The target is a helix-turn-helix protein from Chitinophagaceae, possibly a single domain of it.

Target sequence: MARKAKQKVVIQTISDKEIDAIHLAIGKMLKERREALNATIDDFAYQVNISRSGLIRIEKGQDLTLRSLLKVVRGLGTTPEELFSAIPHKSSK

Starting nanobody, numbered sequentially along the chain: QVQLVESGGGLVQAGGSLRLSCAASGSTDDINLAGWYRQAPGKQRELVAAIFIKGIITYADSVKGRFTLSRDNAKNTVYLQMNSLKPEDTAVYYCNVAAGRDYWGQGTQVTVSS

Predicted starting complex, target first:
Amino acid sequence: MARKAKQKVVIQTISDKEIDAIHLAIGKMLKERREALNATIDDFAYQVNISRSGLIRIEKGQDLTLRSLLKVVRGLGTTPEELFSAIPHKSSK
Amino acid sequence: QVQLVESGGGLVQAGGSLRLSCAASGSTDDINLAGWYRQAPGKQRELVAAIFIKGIITYADSVKGRFTLSRDNAKNTVYLQMNSLKPEDTAVYYCNVAAGRDYWGQGTQVTVSS
Repeated sequence: MARKAKQKVVIQTISDKEIDAIHLAIGKMLKERREALNATIDDFAYQVNISRSGLIRIEKGQDLTLRSLLKVVRGLGTTPEELFSAIPHKSSK
Repeated sequence: QVQLVESGGGLVQAGGSLRLSCAASGSTDDINLAGWYRQAPGKQRELVAAIFIKGIITYADSVKGRFTLSRDNAKNTVYLQMNSLKPEDTAVYYCNVAAGRDYWGQGTQVTVSS
């Protein structure tokens, strides 16, 4: 009789690579939504009270704070819930 | 909740003009974005014009110079003046208001005959 292996609980932390991928996905979605409104970076940054360079970094997936995310998301007429629901997911764990 | 009342659509000959109105009522305190989208048969809904909370206005490239979006904050109303209309502008026009979530009007038909 083959001995049953004990199943271990696997504790997984989020990797830096996975975090970077999420930043890139968010930045792309925010850029696409701004472009769909035909708004320039300069005009949109003014509308949401962030710096032009800050918006560029956000859209490139390089820098995102919750404060900046909320400003951008509100200015795009969407919600954080809608944005995060659209993040691509992989089928494998 | 926000309720939207659209008006001003109709049939017009090419080169003519129409003015669309969209009046918002209800919980209007947090409107961040308002404007117009349109959808022609067999096509995706597309932006026509939008006005942001600080007053920047954007237009689809296809309507720049012909359409003018304006806002009356006292009446919570946006207007779309459509001049030099083309048959390609034929579509259902939808008012859109973003106030924490998207609100959409039921649509008004604009038909431009050649």

All structures and binding effects described here were predicted by computation, not measured.

The first variant changed the binder's lysine 54 to serine. This CDR2 lysine lay against the target's Tyr46 and Gln47 and hydrogen-bonded to both, as well as to Asn49. The variant was predicted to bind far more weakly than the baseline, then the starting design. It could not be placed reliably on the target, probably because serine is too short to cover the surface that lysine spanned.

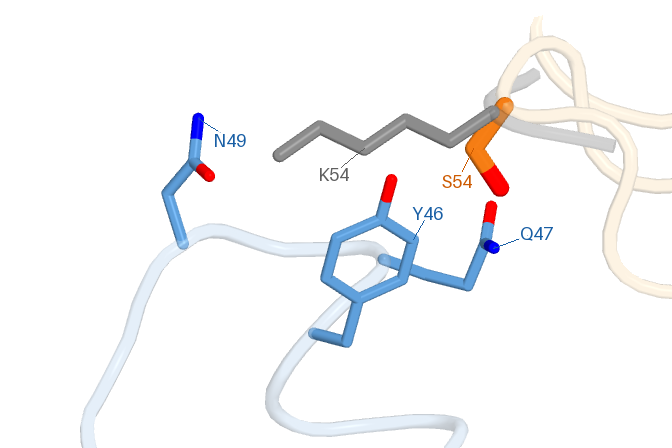
Lysine 54 to serine, overlaid on the baseline pose near the target's Tyr46, Gln47 and Asn49, with the old side chain gray, the new one orange and target residues blue. Only one of the repeated predictions is pictured each time, with dashes for its possible hydrogen bonds; a bond that most other predictions lack is treated as absent in the text.

Phenylalanine 52, also in CDR2, was mutated to leucine. Its ring had rested on a largely hydrophobic patch formed by the target's Leu37, Ala39, Phe44 and Gln47. The modelled grip loosened, and no dependable pose emerged. Leucine is hydrophobic too, but presumably lacks the ring's breadth.

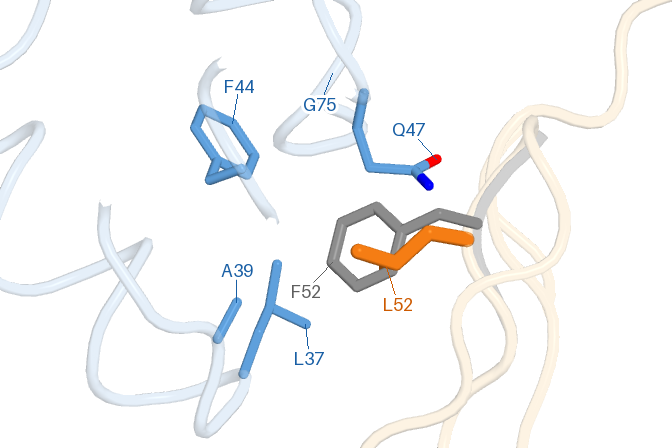
Phenylalanine 52 to leucine, with the target's Leu37, Ala39, Phe44 and Gln47.

One variant combined isoleucine 53 to serine with lysine 54 to glutamate. The binder's Ile53 had hydrogen-bonded through its backbone to the target's Gln47, while Lys54 engaged Tyr46, Gln47 and Asn49. Predicted binding fell below the baseline, and the pose was uncertain. Losing the lysine was a plausible cause, but the two effects could not be separated.

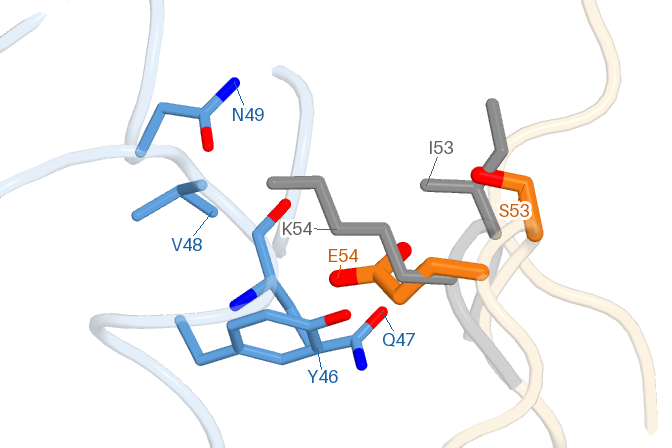
Isoleucine 53 to serine and lysine 54 to glutamate, overlaid on the baseline pose beside the target's Tyr46, Gln47, Val48 and Asn49.

Isoleucine 56 to tryptophan altered a CDR2 residue that sat against Asp43, Tyr46 and Gln47 on one face of a target helix. Introducing it lowered predicted binding sharply and left the binder without a convincing placement. The indole was probably too bulky to fit against the helix.

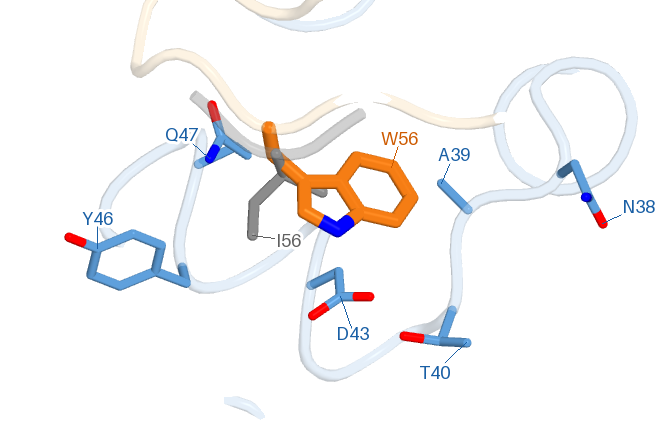
Isoleucine 56 to tryptophan, near the target's Asp43, Tyr46 and Gln47.

The same isoleucine 56, with the same neighbours, was then mutated to glutamate. Set against the baseline, its computed binding was far inferior, with no trustworthy pose. A carboxylate beside the target's Asp43 would likely be repelled, and would be costly to shield from water.

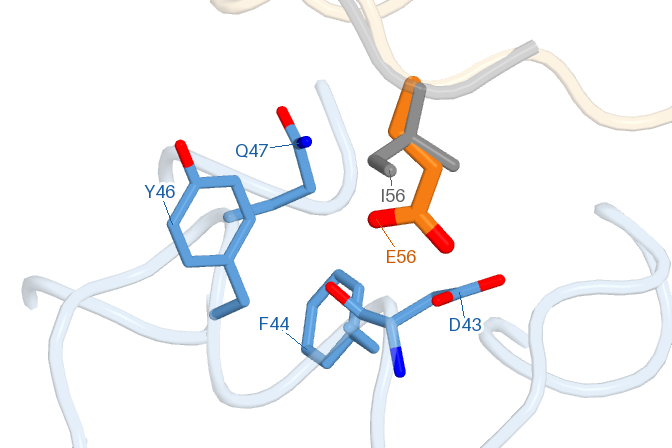
Isoleucine 56 to glutamate, overlaid on the baseline pose by the target's Asp43, Phe44, Tyr46 and Gln47.

In CDR1, leucine 33 to glycine removed a side chain that touched the target's Leu37. This binder was predicted to underperform the baseline by a wide margin, and its position on the target was unresolved. Glycine presumably left a hydrophobic gap and may also have made the loop more flexible.

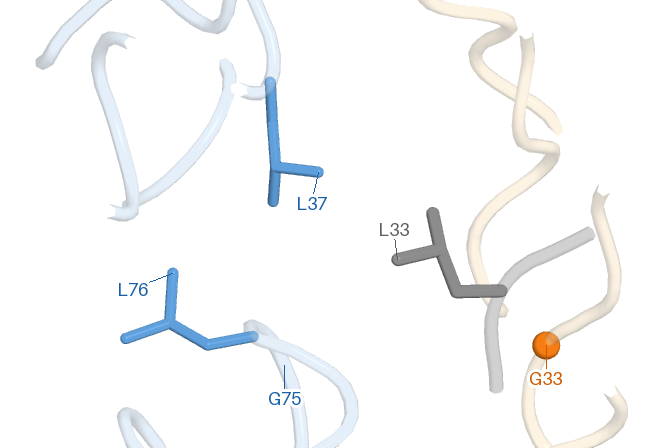
Leucine 33 to glycine, with the target's Leu37, Gly75 and Leu76.

Threonine 58 to phenylalanine was paired with alanine 98 to tryptophan. The CDR2 threonine had hydrogen-bonded to the backbone of the target's Leu37 and contacted Asn38 and Ala39, while the CDR3 alanine sat against its Gly77. The predicted hold became much looser, and no reliable pose was found. Either aromatic ring could have crowded a close approach, and phenylalanine also lacks threonine's hydroxyl.

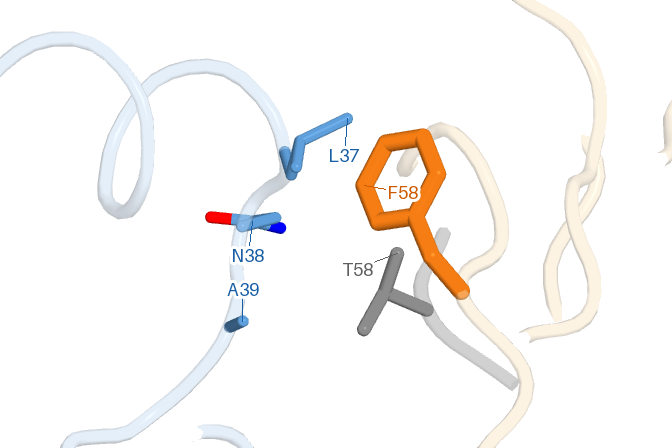
Threonine 58 to phenylalanine, with the target's Leu37, Asn38 and Ala39.

Glycine 55 to threonine added a side chain at a CDR2 position that only grazed the target's Gln47. The prediction placed it far below the baseline, without a settled pose. So slight a contact does not explain the loss. The loop may need a backbone conformation that glycine adopts easily and a β-branched residue resists.

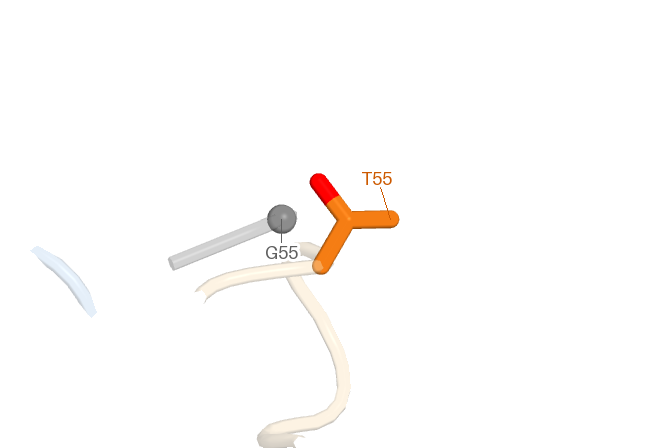
Glycine 55 to threonine, with no target residue close enough to be drawn.

Tyrosine 59 to proline changed a residue at the end of CDR2 whose backbone hydrogen-bonded to the target's Asn38. The mutation raised predicted binding, and this variant became the baseline. The bond survived, as it can through proline's carbonyl. Elsewhere, the binder's Leu33 gained contact with the target's Leu76, and its Gly100 formed a backbone-to-backbone hydrogen bond with the target's Gly77. Proline may have stiffened the chain and subtly reseated the binder.

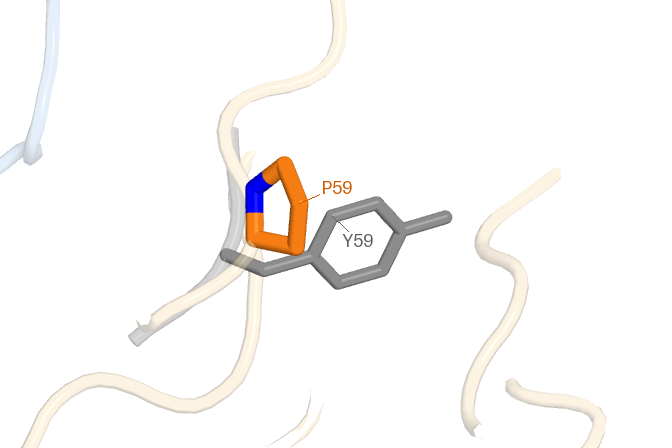
Tyrosine 59 to proline, with no target residue near enough to show.

On that background, leucine 33 to isoleucine was combined with isoleucine 53 to arginine. The binder's Leu33 now touched the target's Leu37 and Leu76, and Ile53 had its backbone bond to Gln47. Modelled binding proved superior to the baseline, and both mutations were carried forward. Ile33 kept both leucine contacts, whereas Arg53 lost the bond and only brushed the target's Gln47. These contacts do not account for the gain, and neither mutation could be credited alone.

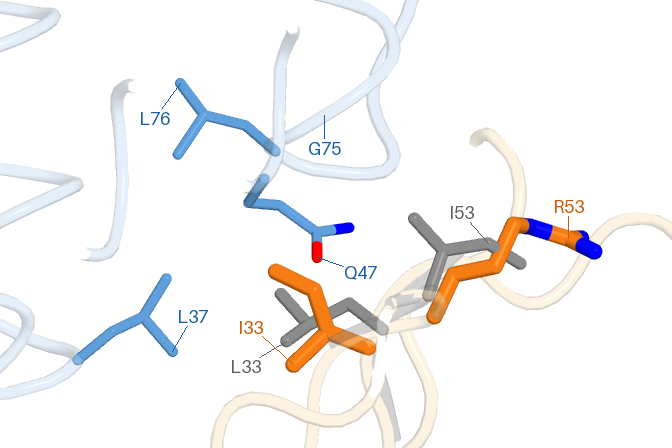
Leucine 33 to isoleucine and isoleucine 53 to arginine, with the target's Leu37, Gln47, Gly75 and Leu76.

Isoleucine 33 to lysine came together with lysine 54 to glutamate. The isoleucine had lain against the target's Leu37 and Leu76, and the lysine still packed and hydrogen-bonded with its Tyr46 and Gln47. This binder was expected to fall far short of the baseline, and it had no credible pose. Placing a charge against two leucines could have been responsible, as could shortening residue 54 and reversing its charge.

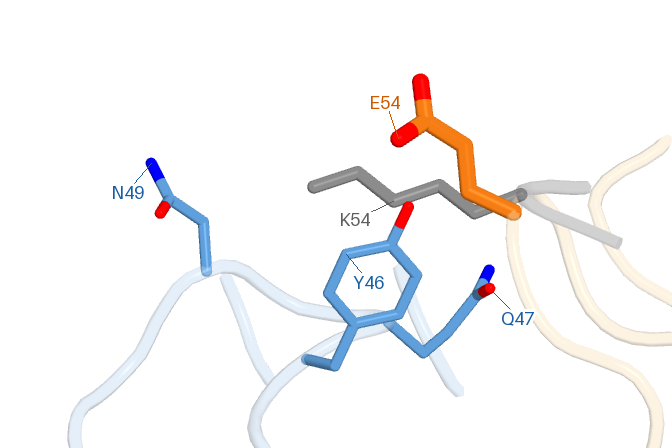
Lysine 54 to glutamate, overlaid on the baseline pose near the target's Tyr46, Gln47 and Asn49.

Asparagine 32 to glutamine lengthened a CDR1 side chain by one methylene. In the baseline, the asparagine contacted the target's Arg74 and Gly77 and hydrogen-bonded to the Arg74 backbone. The predicted grip tightened, and the mutation was kept. Gln32 retained both packing contacts but not the hydrogen bond. Its extra reach may have allowed a more comfortable fit, though the contacts offered no clear explanation.

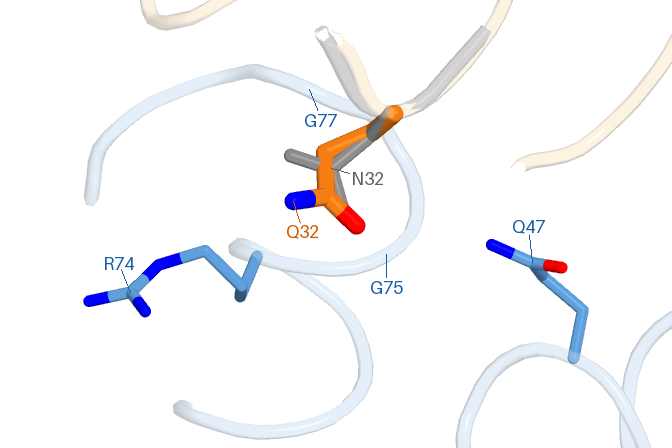
Asparagine 32 to glutamine, with the target's Gln47, Arg74, Gly75 and Gly77.

Phenylalanine 52 to tyrosine added a hydroxyl to the ring that covered the target's Leu37, Ala39, Phe44 and Gln47. Computed binding came out far below the baseline. Tyr52 lost contact with the target's Ala39, kept the others and made no hydrogen bond. The patch seemed to offer neither room nor a polar partner for the hydroxyl.

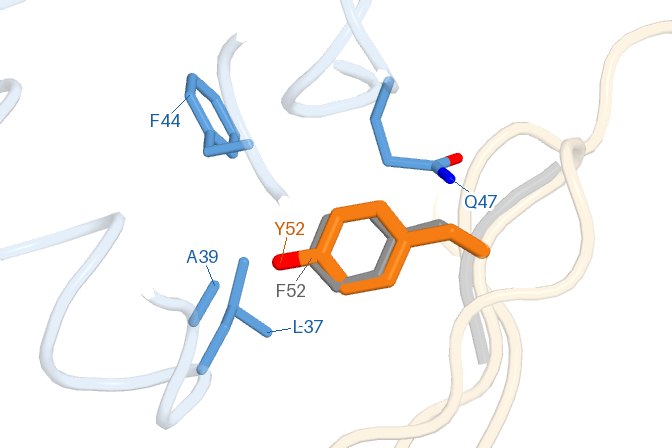
Phenylalanine 52 to tyrosine, with the target's Leu37, Ala39, Phe44 and Gln47.

Phenylalanine 52 to tyrosine, on that same patch, was also tried with threonine 58 to valine. The threonine had bonded to the target's Leu37 backbone and touched Asn38 and Ala39. Introducing the pair greatly lowered predicted binding, and the pose became indeterminate. Valine keeps threonine's shape without its hydroxyl, but tyrosine alone had already been very costly, so valine's share was unclear.

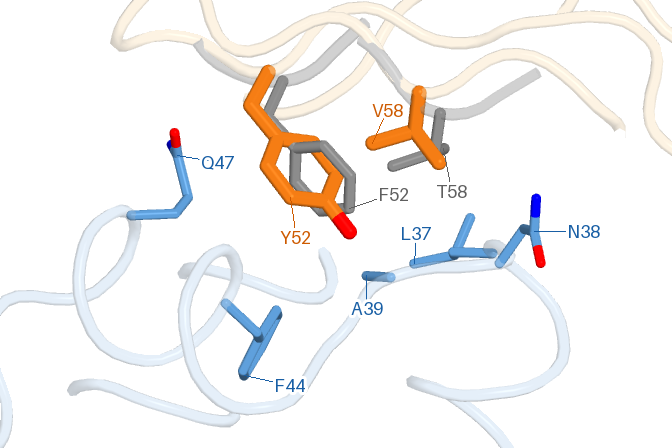
Phenylalanine 52 to tyrosine and threonine 58 to valine, with the target's Leu37, Asn38, Ala39, Phe44 and Gln47.

Isoleucine 56 to valine trimmed one carbon from a side chain that by now contacted the target's Asp43 and Tyr46. Its predicted binding was essentially indistinguishable from the baseline, which kept isoleucine. Valine preserved both contacts, suggesting that the extra carbon contributed little.

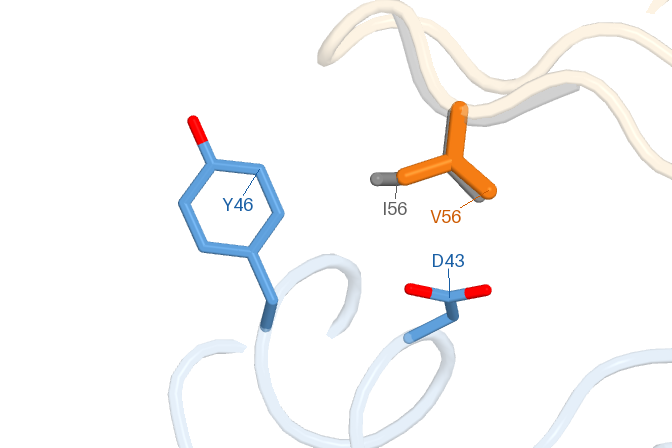
Isoleucine 56 to valine, with the target's Asp43 and Tyr46.

Phenylalanine 52 to leucine was revisited on the current baseline, where the ring still met the target's Leu37, Ala39, Phe44 and Gln47. The variant was again predicted to underperform. This time it could be placed, and Leu52 reached only the target's Gln47. That supported the idea that leucine is too small to fill the hydrophobic patch.

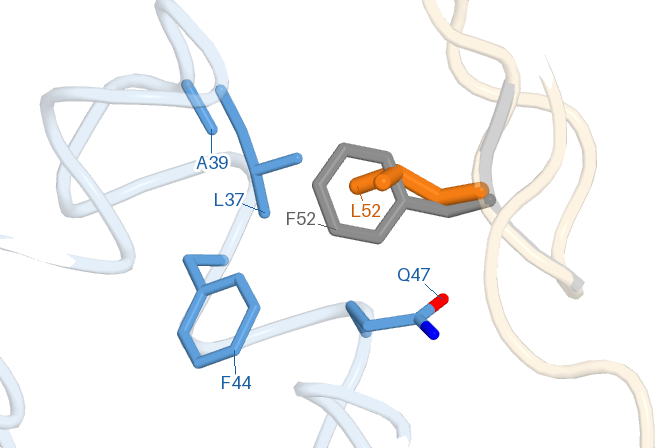
Phenylalanine 52 to leucine, against the target's Leu37, Ala39, Phe44 and Gln47.

Isoleucine 56 to threonine put a polar group where the binder touched the target's Asp43 and Tyr46. The modelled grip stayed about as it was, and isoleucine was retained. Thr56 kept the contact with the target's Asp43 and gave up Tyr46, but packed against Gln47 and hydrogen-bonded to it. The new bond may have offset the lost packing, with threonine's compact, uncharged shape fitting much as valine's had.

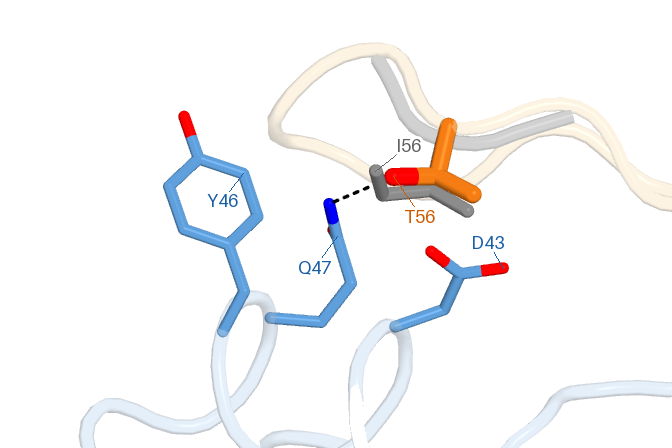
Isoleucine 56 to threonine, with the target's Asp43, Tyr46 and Gln47.

Alanine 98 to glutamate replaced the CDR3 methyl group that lay against the target's Gly77. The calculation put its binding far below the baseline and gave no secure pose. A glycine lets the binder come close to the target's backbone, probably too close for a long, charged side chain.

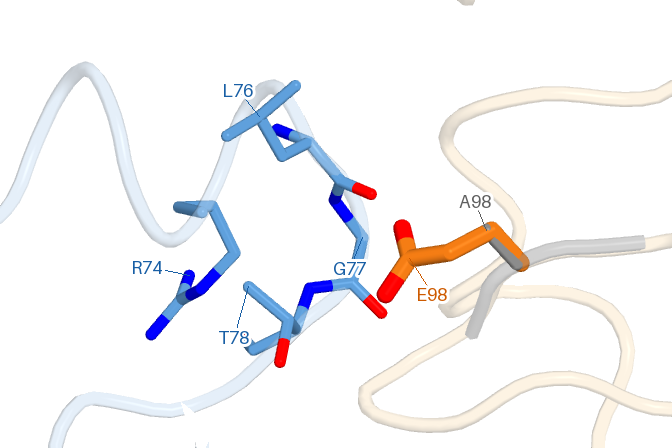
Alanine 98 to glutamate, overlaid on the baseline pose near the target's Arg74, Leu76, Gly77 and Thr78.

The best design overall carried asparagine 32 to glutamine, leucine 33 to isoleucine, isoleucine 53 to arginine and tyrosine 59 to proline. It was predicted to bind far better than the starting nanobody, and its interface was modelled with confidence.

Final sequence: QVQLVESGGGLVQAGGSLRLSCAASGSTDDIQIAGWYRQAPGKQRELVAAIFRKGIITPADSVKGRFTLSRDNAKNTVYLQMNSLKPEDTAVYYCNVAAGRDYWGQGTQVTVSS

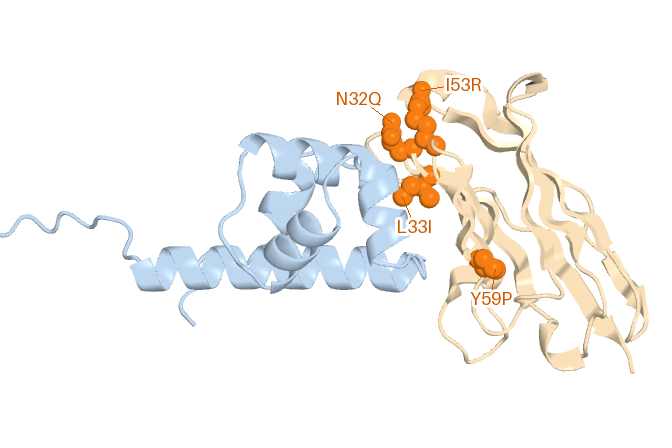
The final complex, with the target pale blue, the binder pale orange and the side chains that differ from the start as orange spheres.

Against this target, the predictions favored close hydrophobic coverage bordered by hydrogen bonds. Binder position 52 did best with phenylalanine over the target's Leu37, Ala39 and Phe44. Position 33 suited an aliphatic side chain against the target's Leu37 and Leu76, and the binder's framework Leu47 added to the cover on Leu37. Along the target helix bearing Asp43, Tyr46 and Gln47, the models preferred a long lysine at binder position 54, glycine at 55 and a compact, uncharged, β-branched residue at 56.

Around that core, the binder's Thr58 bonded to the target's Leu37 backbone, while the Pro59 backbone and framework Asp61 bonded to the target's Asn38. Near the target's Arg74 and Gly77, the predictions favored glutamine at binder position 32 and a small alanine at 98, with Gly100 supplying a backbone bond. They argued against leucine or tyrosine at 52, stripping the side chain from 33, shortening 54, adding a branched side chain at 55, placing tryptophan at 56, and putting glutamate at 56 or 98.